Student: How can an antibody grip a surface where acids and lysines sit beside exposed hydrophobic side chains? That is the problem with this DUF2846 domain-containing protein from Acinetobacter.

Target: MIRSGSLVLLSLLLTACGTPLSTYNKPSNLLFQQKDGNSNQVIHVYRDNKLCLNDDKNRQVCPINFYIDDFKAGTFYINNKANYYLKPDAYVLKVKSCKTECATYVFKLDLNNQLKAPDFKISIDENDKPFITQISTQGVS

Starting Fv: VH: QVQLVQSGAEVKKPGASVKVSCKASGYNFADHAMHWVRQAPGQGLEWMGYIFVKADLTKYNEKFRGKATMTSDTSASTAYMELSSLRSDDTAVYYCARMPSTDEDGSYWGQGTTVTVSS VL: DIVMTQSPSTLSASVGDRVTITCKASQDIQDELAWYQQKPGKAPKLLISDADRLQSGVPSRFSGSGSGTEFTLTISSLQPDDFATYFCQQYYDYPPTFGQGTKLEIK

Co-folded model of the target and the binder:
């Protein structure tokens, strides 16, 4: 089993196999995946296709770690997406990406004021700093 | 290195209040949640809530809502927890902590503050 | 709330023994489980996070395993310094909850 952590675990990476492409297919270390009577509010989170400087889709050394209230809720490569089931409450969404140094971005989410499931985009800026943007909220702020 | 240093033990009478402090060093205080956990004598651990300064957000375990008030002073890198209307069953050790889900390097706990409520 | 149930509540063992402590969650918590050691008068010390990730400075005789609803902490060769109370804790959902503890006593 290959652990997340962007790196190919094989010391023989210099053979033709490189980083397993399956590593990039979906986010790892997912939390909040069970809908129940209390955790009935969904949020939709996706990382767009913006690569870190000098990355490509087959070699990504810049995954974005996503946190809900300081709990690591997923590791996102480009085009990854996940849904999270939360109680109606306020939360801190945090993204962290480490290349040379670690950078973070926080977003305050209040599900008590949402009329429909919010969508969030995780991305990287031109300086390799992560950020979160809320997408497509109709009649809800 | 990360250190969390808490204020000293307190003895209080029922009905009083107490404010426990937790001074952080060795990391960017505002970028992390500070959690509070209590341990009554001979009992297990109970999560009380957290404060996340950068987002101006506090979250309480419902059991402690109205009993505990969590605040912070970013300029002093200090978190506070105030317990109001103290009762004898509030006697416990109270810890501040960074929980393991905040980074890959583990968790950090204060040394604990014993609060004793007796008449 | 997610209930964490530890077994046994008390465990007596001799130096050199292999001991296991079990923690059961009332629902699937994936691998979001920590193990702590607590000695009298001291704060809990994190031993293992994410069910099986040994923390820096923790002796290699400690290991964790499990996922979903059942988890184990194993001490492969018990040492005198391992006399303590052990707690599991889930951080999968709010509120984070702890098991009731397992007191490990030296025979």
């Amino acid at each position: 089993m290959i652990r997340s952590g962007s790196l190919v675990l094989l010391s023989l990476l210099l053979t033709a196999c490189g980083t397993p492409l399956s590593t990039y297919n979906k986010p790892s270390n997912l939390l909040f995946q069970q809908k129940d009577g209390n955790s009935n509010q969904v949020i939709h989170v996706y990382r767009d296709n913006k690569l870190c400087l000098n990355d490509d889709k087959n070699r990504q050394v810049c995954p974005i770690n996503f946190y809900i209230d300081d709990f690591k809720a997923g590791t996102f490569y480009i085009n990854n997406k996940a849904n999270y089931y939360l109680k109606p409450d306020a939360y801190v969404l945090k993204v962290k990406s480490c290349k040379t140094e670690c950078a973070t971005y926080v977003f305050k989410l209040d599900l008590n004021n949402q009329l429909k499931a919010p969508d969030f985009k995780i991305s990287i800026d031109e300086n390799d700093k992560p950020f979160i943007t809320q997408i497509s909220t109709q009649g809800v702020s | 290195q990360v250190q969390l240093v808490q204020s000293g033990a307190e003895v209080k009478k029922p009905g009083a209040s107490v404010k426990v402090s937790c001074k952080a060093s060795g990391y960017n205080f505002a970028d992390h949640a500070m959690h509070w956990v209590r341990q009554a004598p001979g009992q297990g651990l109970e999560w009380m809530g957290y404060i996340f300064v950068k987002a101006d957000l506090t979250k309480y375990n419902e059991k402690f809502r109205g009993k505990a008030t969590m605040t912070s002073d970013t300029s002093a890198s200090t978190a506070y927890m105030e317990l109001s209307s103290l009762r004898s069953d509030d006697t416990a050790v109270y810890y501040c902590a960074r929980m393991p889900s905040t980074d890959e390097d583990g968790s950090y706990w204060g040394q604990g503050t014993t609060v004793t409520v007796s008449s | 709330d997610i209930v964490m149930t530890q077994s046994p509540s008390t465990l007596s063992a001799s130096v050199g023994d292999r001991v296991t402590i079990t923690c059961k969650a009332s629902q699937d918590i994936q691998d979001e489980l920590a193990w702590y050691q607590q000695k009298p008068g001291k704060a809990p010390k994190l031993l293992i996070s994410d069910a099986d990730r040994l923390q820096s400075g923790v002796p290699s005789r400690f290991s964790g395993s499990g996922s979903g609803t059942e988890f184990t902490l194993t001490i492969s060769s018990l040492q005198p310094d391992d006399f303590a109370t052990y707690f599991c804790q889930q951080y999968y959902d709010y509120p984070p909850t702890f098991g009731q503890g397992t007191k490990l006593e030296i025979k």

Tutor: It must cover the greasy parts without stranding the charges. Structures and binding effects here are computed, not measured, and may be mistaken. Numbering is sequential along each chain; binder residues carry HC (heavy) or LC (light), and unmarked ones are the target's. Initially, both chains surround the loop residues D69 and D70 and neighboring F71, while HC F52, HC K54, HC A55 and HC L57 cover the strands around V92 and V106.

Student: Can HC S101R + LC D28I + LC D31S + LC Y92D out-bind the start?

Tutor: No, it is predicted to fall far short, with no reliable placement. HC S101 hydrogen-bonds to the D70 backbone and rests against F71, where arginine may be too bulky. The replaced LC residues make little contact.

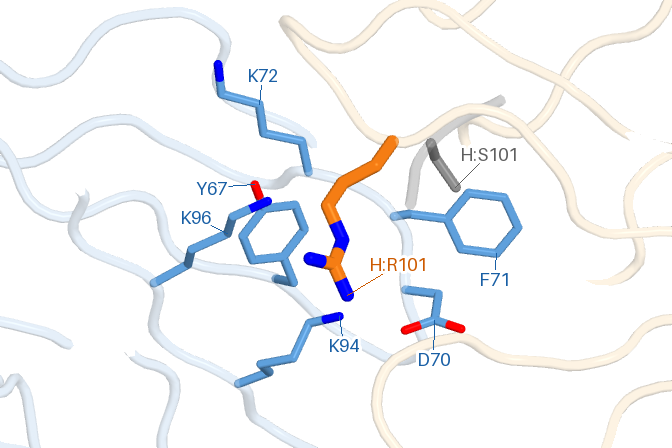
HC S101R is overlaid on the earlier pose near D70, F71 and K72, with the old side chain gray, the new orange and target residues blue. In every panel, a dashed line is a polar contact in that particular model; the text goes by what most predictions agree on, which may be fewer bonds.

Student: Should HC A33K + HC K59W bind worse than the start?

Tutor: Yes, far worse in the prediction, and its position is uncertain. HC A33 lies against D70, while HC K59 pairs with D69 and bonds to the A90 backbone. Tryptophan cannot keep that salt bridge, and the new lysine may crowd D70.

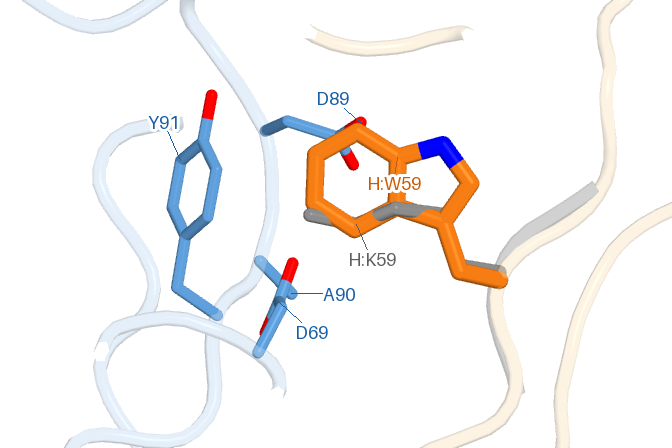
HC K59W is overlaid on the earlier pose near D69, D89 and A90.

Student: Would HC A33K + HC S101R + HC D103T + LC D93S disrupt binding?

Tutor: Yes, predicted binding is badly disrupted, leaving no dependable structure. Two small residues touching D70 become long cations, so lack of room may outweigh charge attraction.

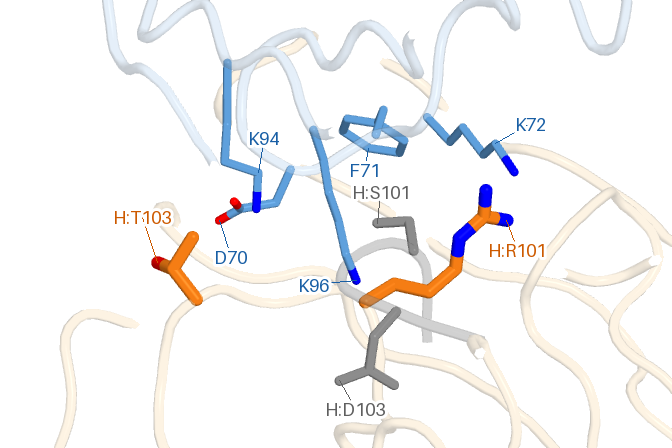
HC S101R + HC D103T appear with D70, F71 and K96.

Student: Tighter or looser after HC D31K + HC T102K + HC D103G + LC D52N?

Tutor: Much looser, as computed, with no settled pose. HC T102 originally touches D70, and the two HC aspartates graze K94 and K96. Added positive charge may repel those lysines.

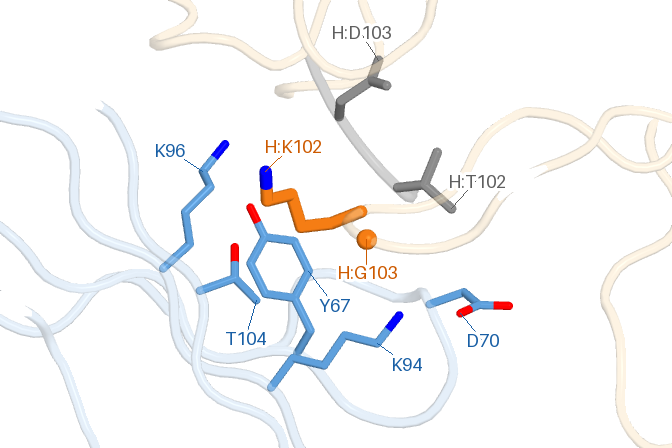
HC T102K + HC D103G appear with D70, K94 and K96.

Student: Does HC T102V + LC Y92R bind more tightly than the start?

Tutor: No, modelled binding is weaker. HC T102 loses its hydroxyl beside D70, and LC Y92, which brushes L31 and F32, becomes charged. Without a trustworthy pose, the cause stays open.

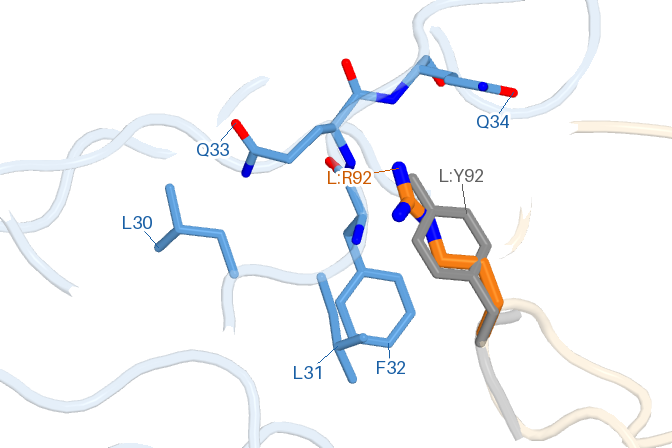
LC Y92R is overlaid on the earlier pose near L31, F32 and Q34.

Student: Can HC Y50R + LC D28E out-bind the start?

Tutor: No, it is expected to fall far short and cannot be placed reliably. HC Y50 lies against D69 and hydrogen-bonds to it, a fit arginine may not reproduce despite its charge. LC D28 has no steady contact.

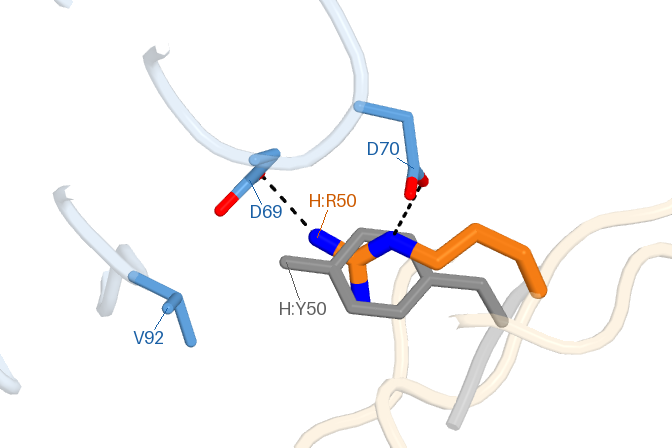
HC Y50R appears with D69, D70 and V92.

Student: In deciding what to keep, should we expect HC A33G + HC F52D + HC A55F + LC Y92N to bind worse?

Tutor: No, it is predicted to bind better, and all four changes carry forward. HC F55 reaches beyond alanine's V92 contact to V106 and K108, plausibly burying more nonpolar surface. HC D52 keeps V92 but gives up D70 and V106, HC G33 only grazes D70, and LC N92 settles against L31. No single change can take the credit.

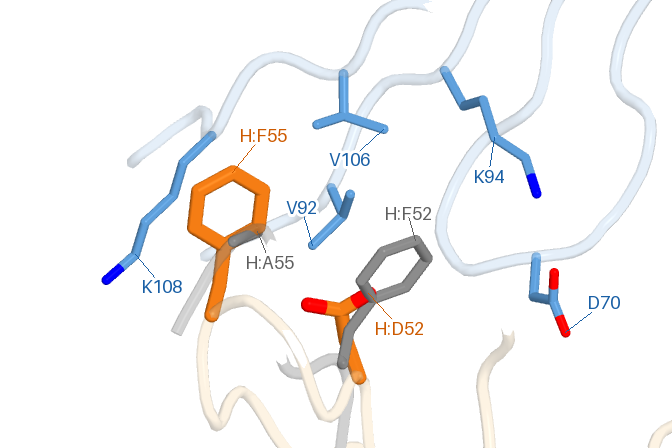
HC A55F + HC F52D appear with V92, V106 and K108.

Student: Would HC F55D + LC E32R disrupt that design's binding?

Tutor: Yes, predicted binding suffers. HC D55 forms a salt bridge with K108 but abandons V92 and V106. LC R32 trades glutamate's N29 bond for bonds to the N29 and K72 backbones. These polar gains apparently cannot repay the lost hydrophobic cover.

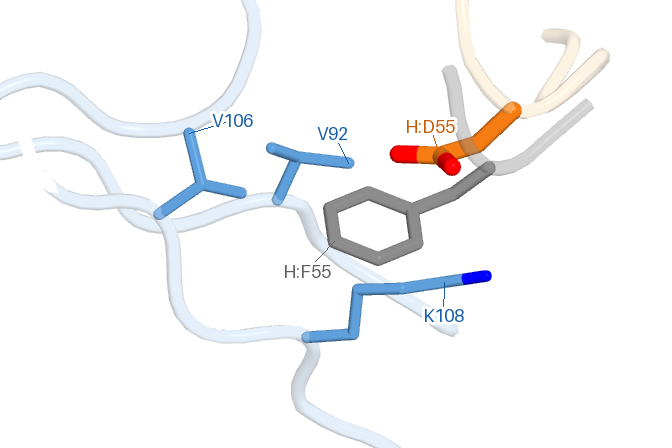
HC F55D appears with V92, V106 and K108.

Student: Tighter or looser after HC K54Y + HC D103N + LC Q30W + LC P96I?

Tutor: Neither, really, by prediction, so none is kept. HC Y54 still meets V106, and LC I96 still meets F71. HC N103 loses a K96 salt bridge, while LC W30 exchanges an L30 backbone bond for contact with Q33 and Q34. Gains and losses may cancel.

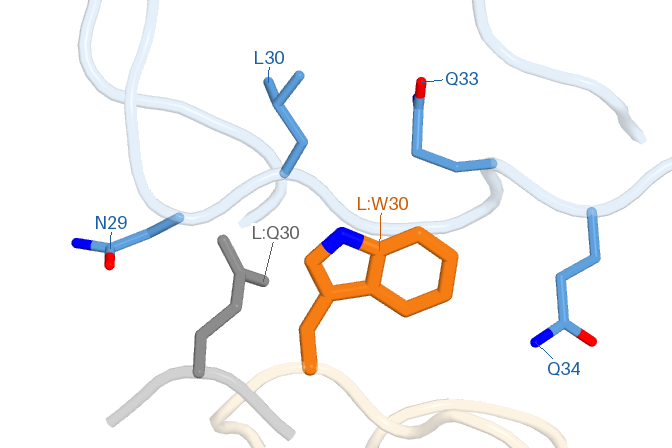
LC Q30W appears with L30, Q33 and Q34.

Student: Does HC G33H + HC L57M bind more tightly than the best design so far?

Tutor: No, computed binding is far weaker, with no credible pose. Histidine may not fit where HC G33 skims D70, and methionine may disturb the fit of HC L57 against A90, Y91 and V92.

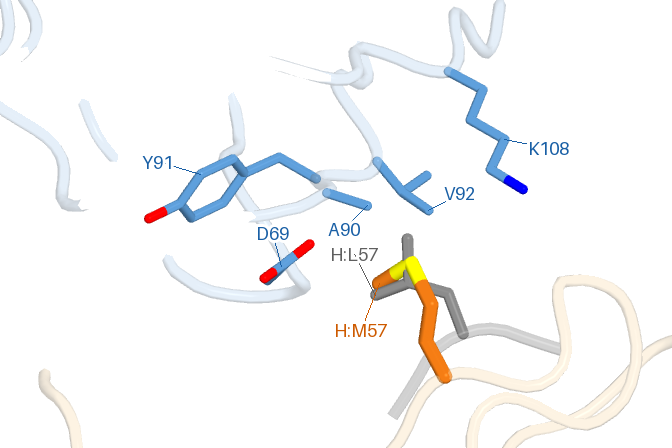
HC L57M appears with A90, Y91 and V92.

Student: Can HC G33N + LC Q30S out-bind the best design so far?

Tutor: No, it falls far short in the prediction, and its placement is unclear. Crowding beside D70 is again plausible, though serine may also be too short to keep the bond from LC Q30 to the L30 backbone.

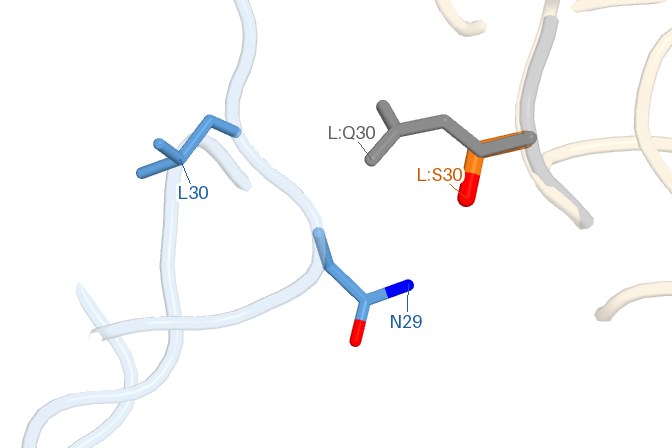
LC Q30S is overlaid on the earlier pose near N29 and L30.

Student: Should HC K54V + LC Y94V bind worse?

Tutor: No, it is expected to bind better, so both are kept. HC V54 retains the V106 contact, where an uncharged side chain may suit better. LC V94 stays on F71 but loses tyrosine's bond to the D69 backbone. Elsewhere, HC D31 gains a hydrogen bond to T104 and the HC G33 backbone gains one to D70, suggesting improved seating.

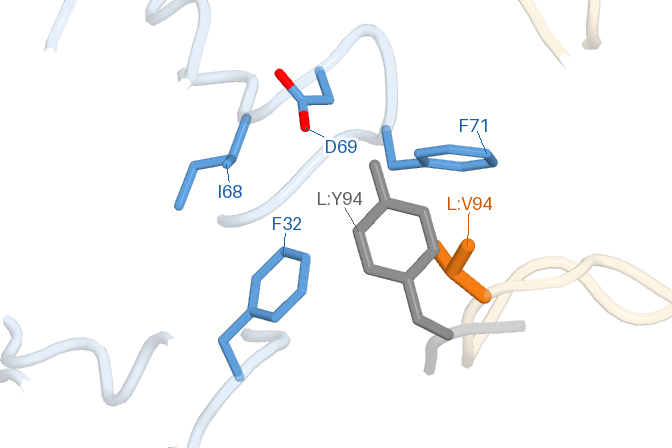
LC Y94V appears with F32, D69 and F71.

Student: Would HC E104N + LC D93S disrupt binding?

Tutor: No, modelled binding looks undisturbed, though neither is adopted. HC N104 gives up a salt bridge to K96, and LC S93 merely begins to brush L31. That ion pair seems dispensable, as solvent-exposed ones often are.

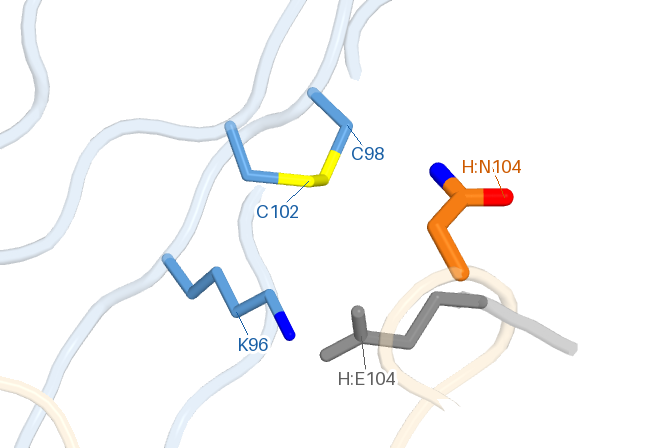
HC E104N appears with K96 and C98.

Student: Tighter or looser after HC H32Y + HC V53A + HC D103N + HC E104N?

Tutor: Neither, as computed, so the best design so far stands. Both acids lose their K96 salt bridges, again suggesting these add little. HC Y32 grazes the same residues as histidine, and HC position 53 stays out of steady contact.

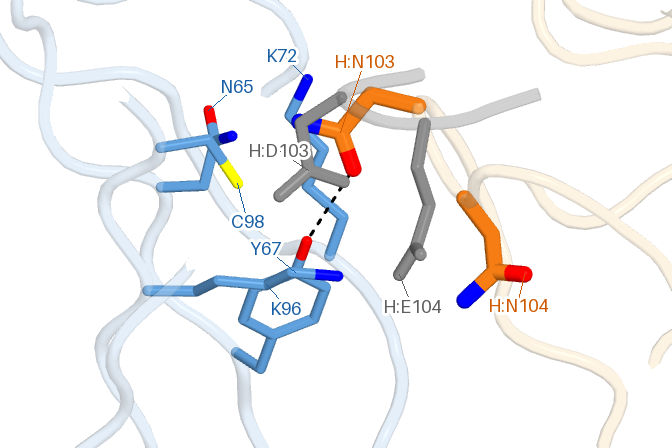
HC D103N + HC E104N appear with N65, K72 and K96.

Student: Does HC H32F + LC E32K bind more tightly?

Tutor: Yes, predicted binding is tighter, and both carry forward. Their own contacts don't explain it: HC F32 still skims D70, K94 and K96, and LC K32 still bonds to N29. The gain may be indirect, since HC S101 now meets F71 and the K72 backbone, and HC T102 hydrogen-bonds to D70.

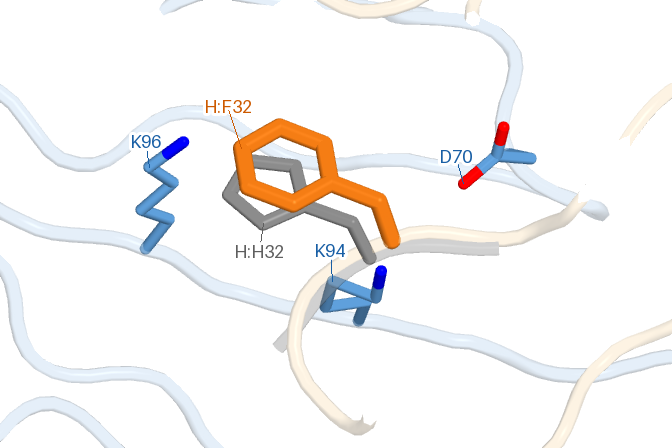
HC H32F appears with D70, K94 and K96.

Student: Can HC F32Y + HC V53A + HC V54E + HC F55A out-bind that design?

Tutor: No, it is predicted to fall short. HC A55 keeps V92 and bonds to K108 through its backbone, but loses V106 and F107, while HC E54 puts a charge against V106. Poorer hydrophobic cover probably outweighs a new salt bridge between HC D52 and K94.

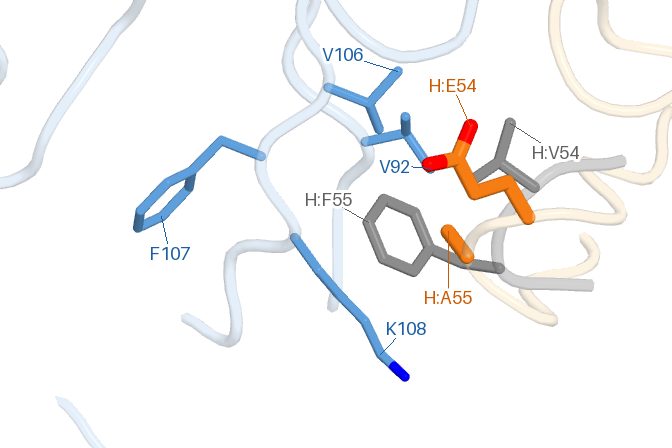
HC F55A + HC V54E appear with V92, V106, F107 and K108.

Student: Should HC D52N + HC L57P bind worse than the best design so far?

Tutor: Yes, far worse by prediction, with no convincing pose. Both original residues touch V92, and HC L57 also covers A90 and Y91. Proline could remove that cover and distort the backbone, though its effect isn't isolated.

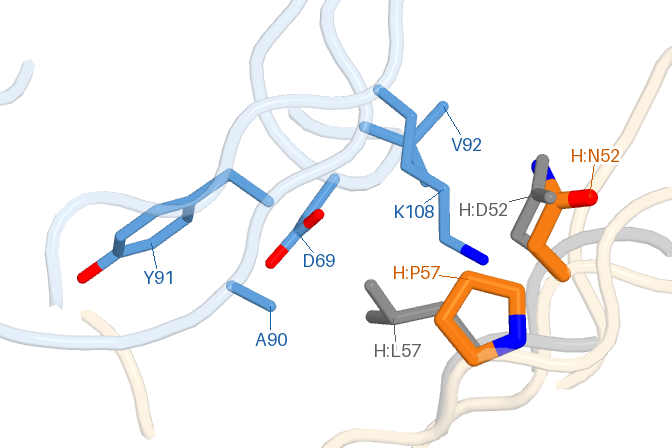
HC L57P + HC D52N appear with A90, Y91 and V92.

Student: Which design is best overall?

Tutor: The one with HC H32F + HC A33G + HC F52D + HC K54V + HC A55F + LC E32K + LC Y92N + LC Y94V, predicted to bind far better than the start.

Final Fv: VH: QVQLVQSGAEVKKPGASVKVSCKASGYNFADFGMHWVRQAPGQGLEWMGYIDVVFDLTKYNEKFRGKATMTSDTSASTAYMELSSLRSDDTAVYYCARMPSTDEDGSYWGQGTTVTVSS VL: DIVMTQSPSTLSASVGDRVTITCKASQDIQDKLAWYQQKPGKAPKLLISDADRLQSGVPSRFSGSGSGTEFTLTISSLQPDDFATYFCQQYNDVPPTFGQGTKLEIK

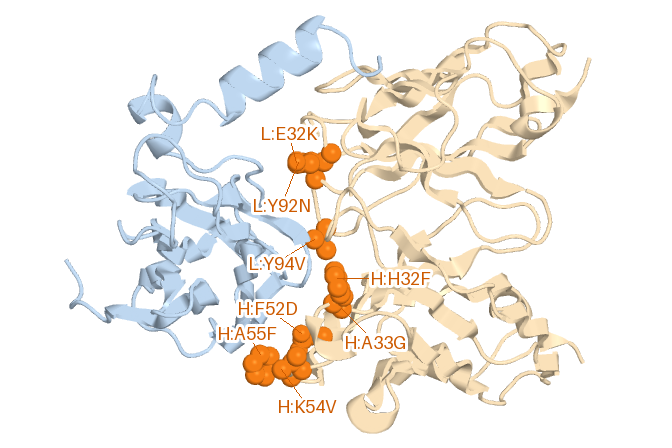
The final complex shows the target pale blue, the binder pale orange and the changed side chains as orange spheres.

Student: What does this target want from a binder?

Tutor: The predictions favor hydrophobic cover over V92 and V106: an aromatic at HC 55, flanked by valine at HC 54 and leucine at HC 57. Around F71 they favor compact LC V94 and LC P96. The acidic loop gets polar partners, with HC K59 pairing with D69, HC H35 and HC T102 bonding to D70, and HC Y50 against both acids.

They also favor keeping HC 33 and HC 101 small, and disfavor adding long cations beside D70 or trading the HC F55 ring for a salt bridge. The charges at HC 103 and HC 104 appear optional. Because every variant combines changes, each preference remains an inference.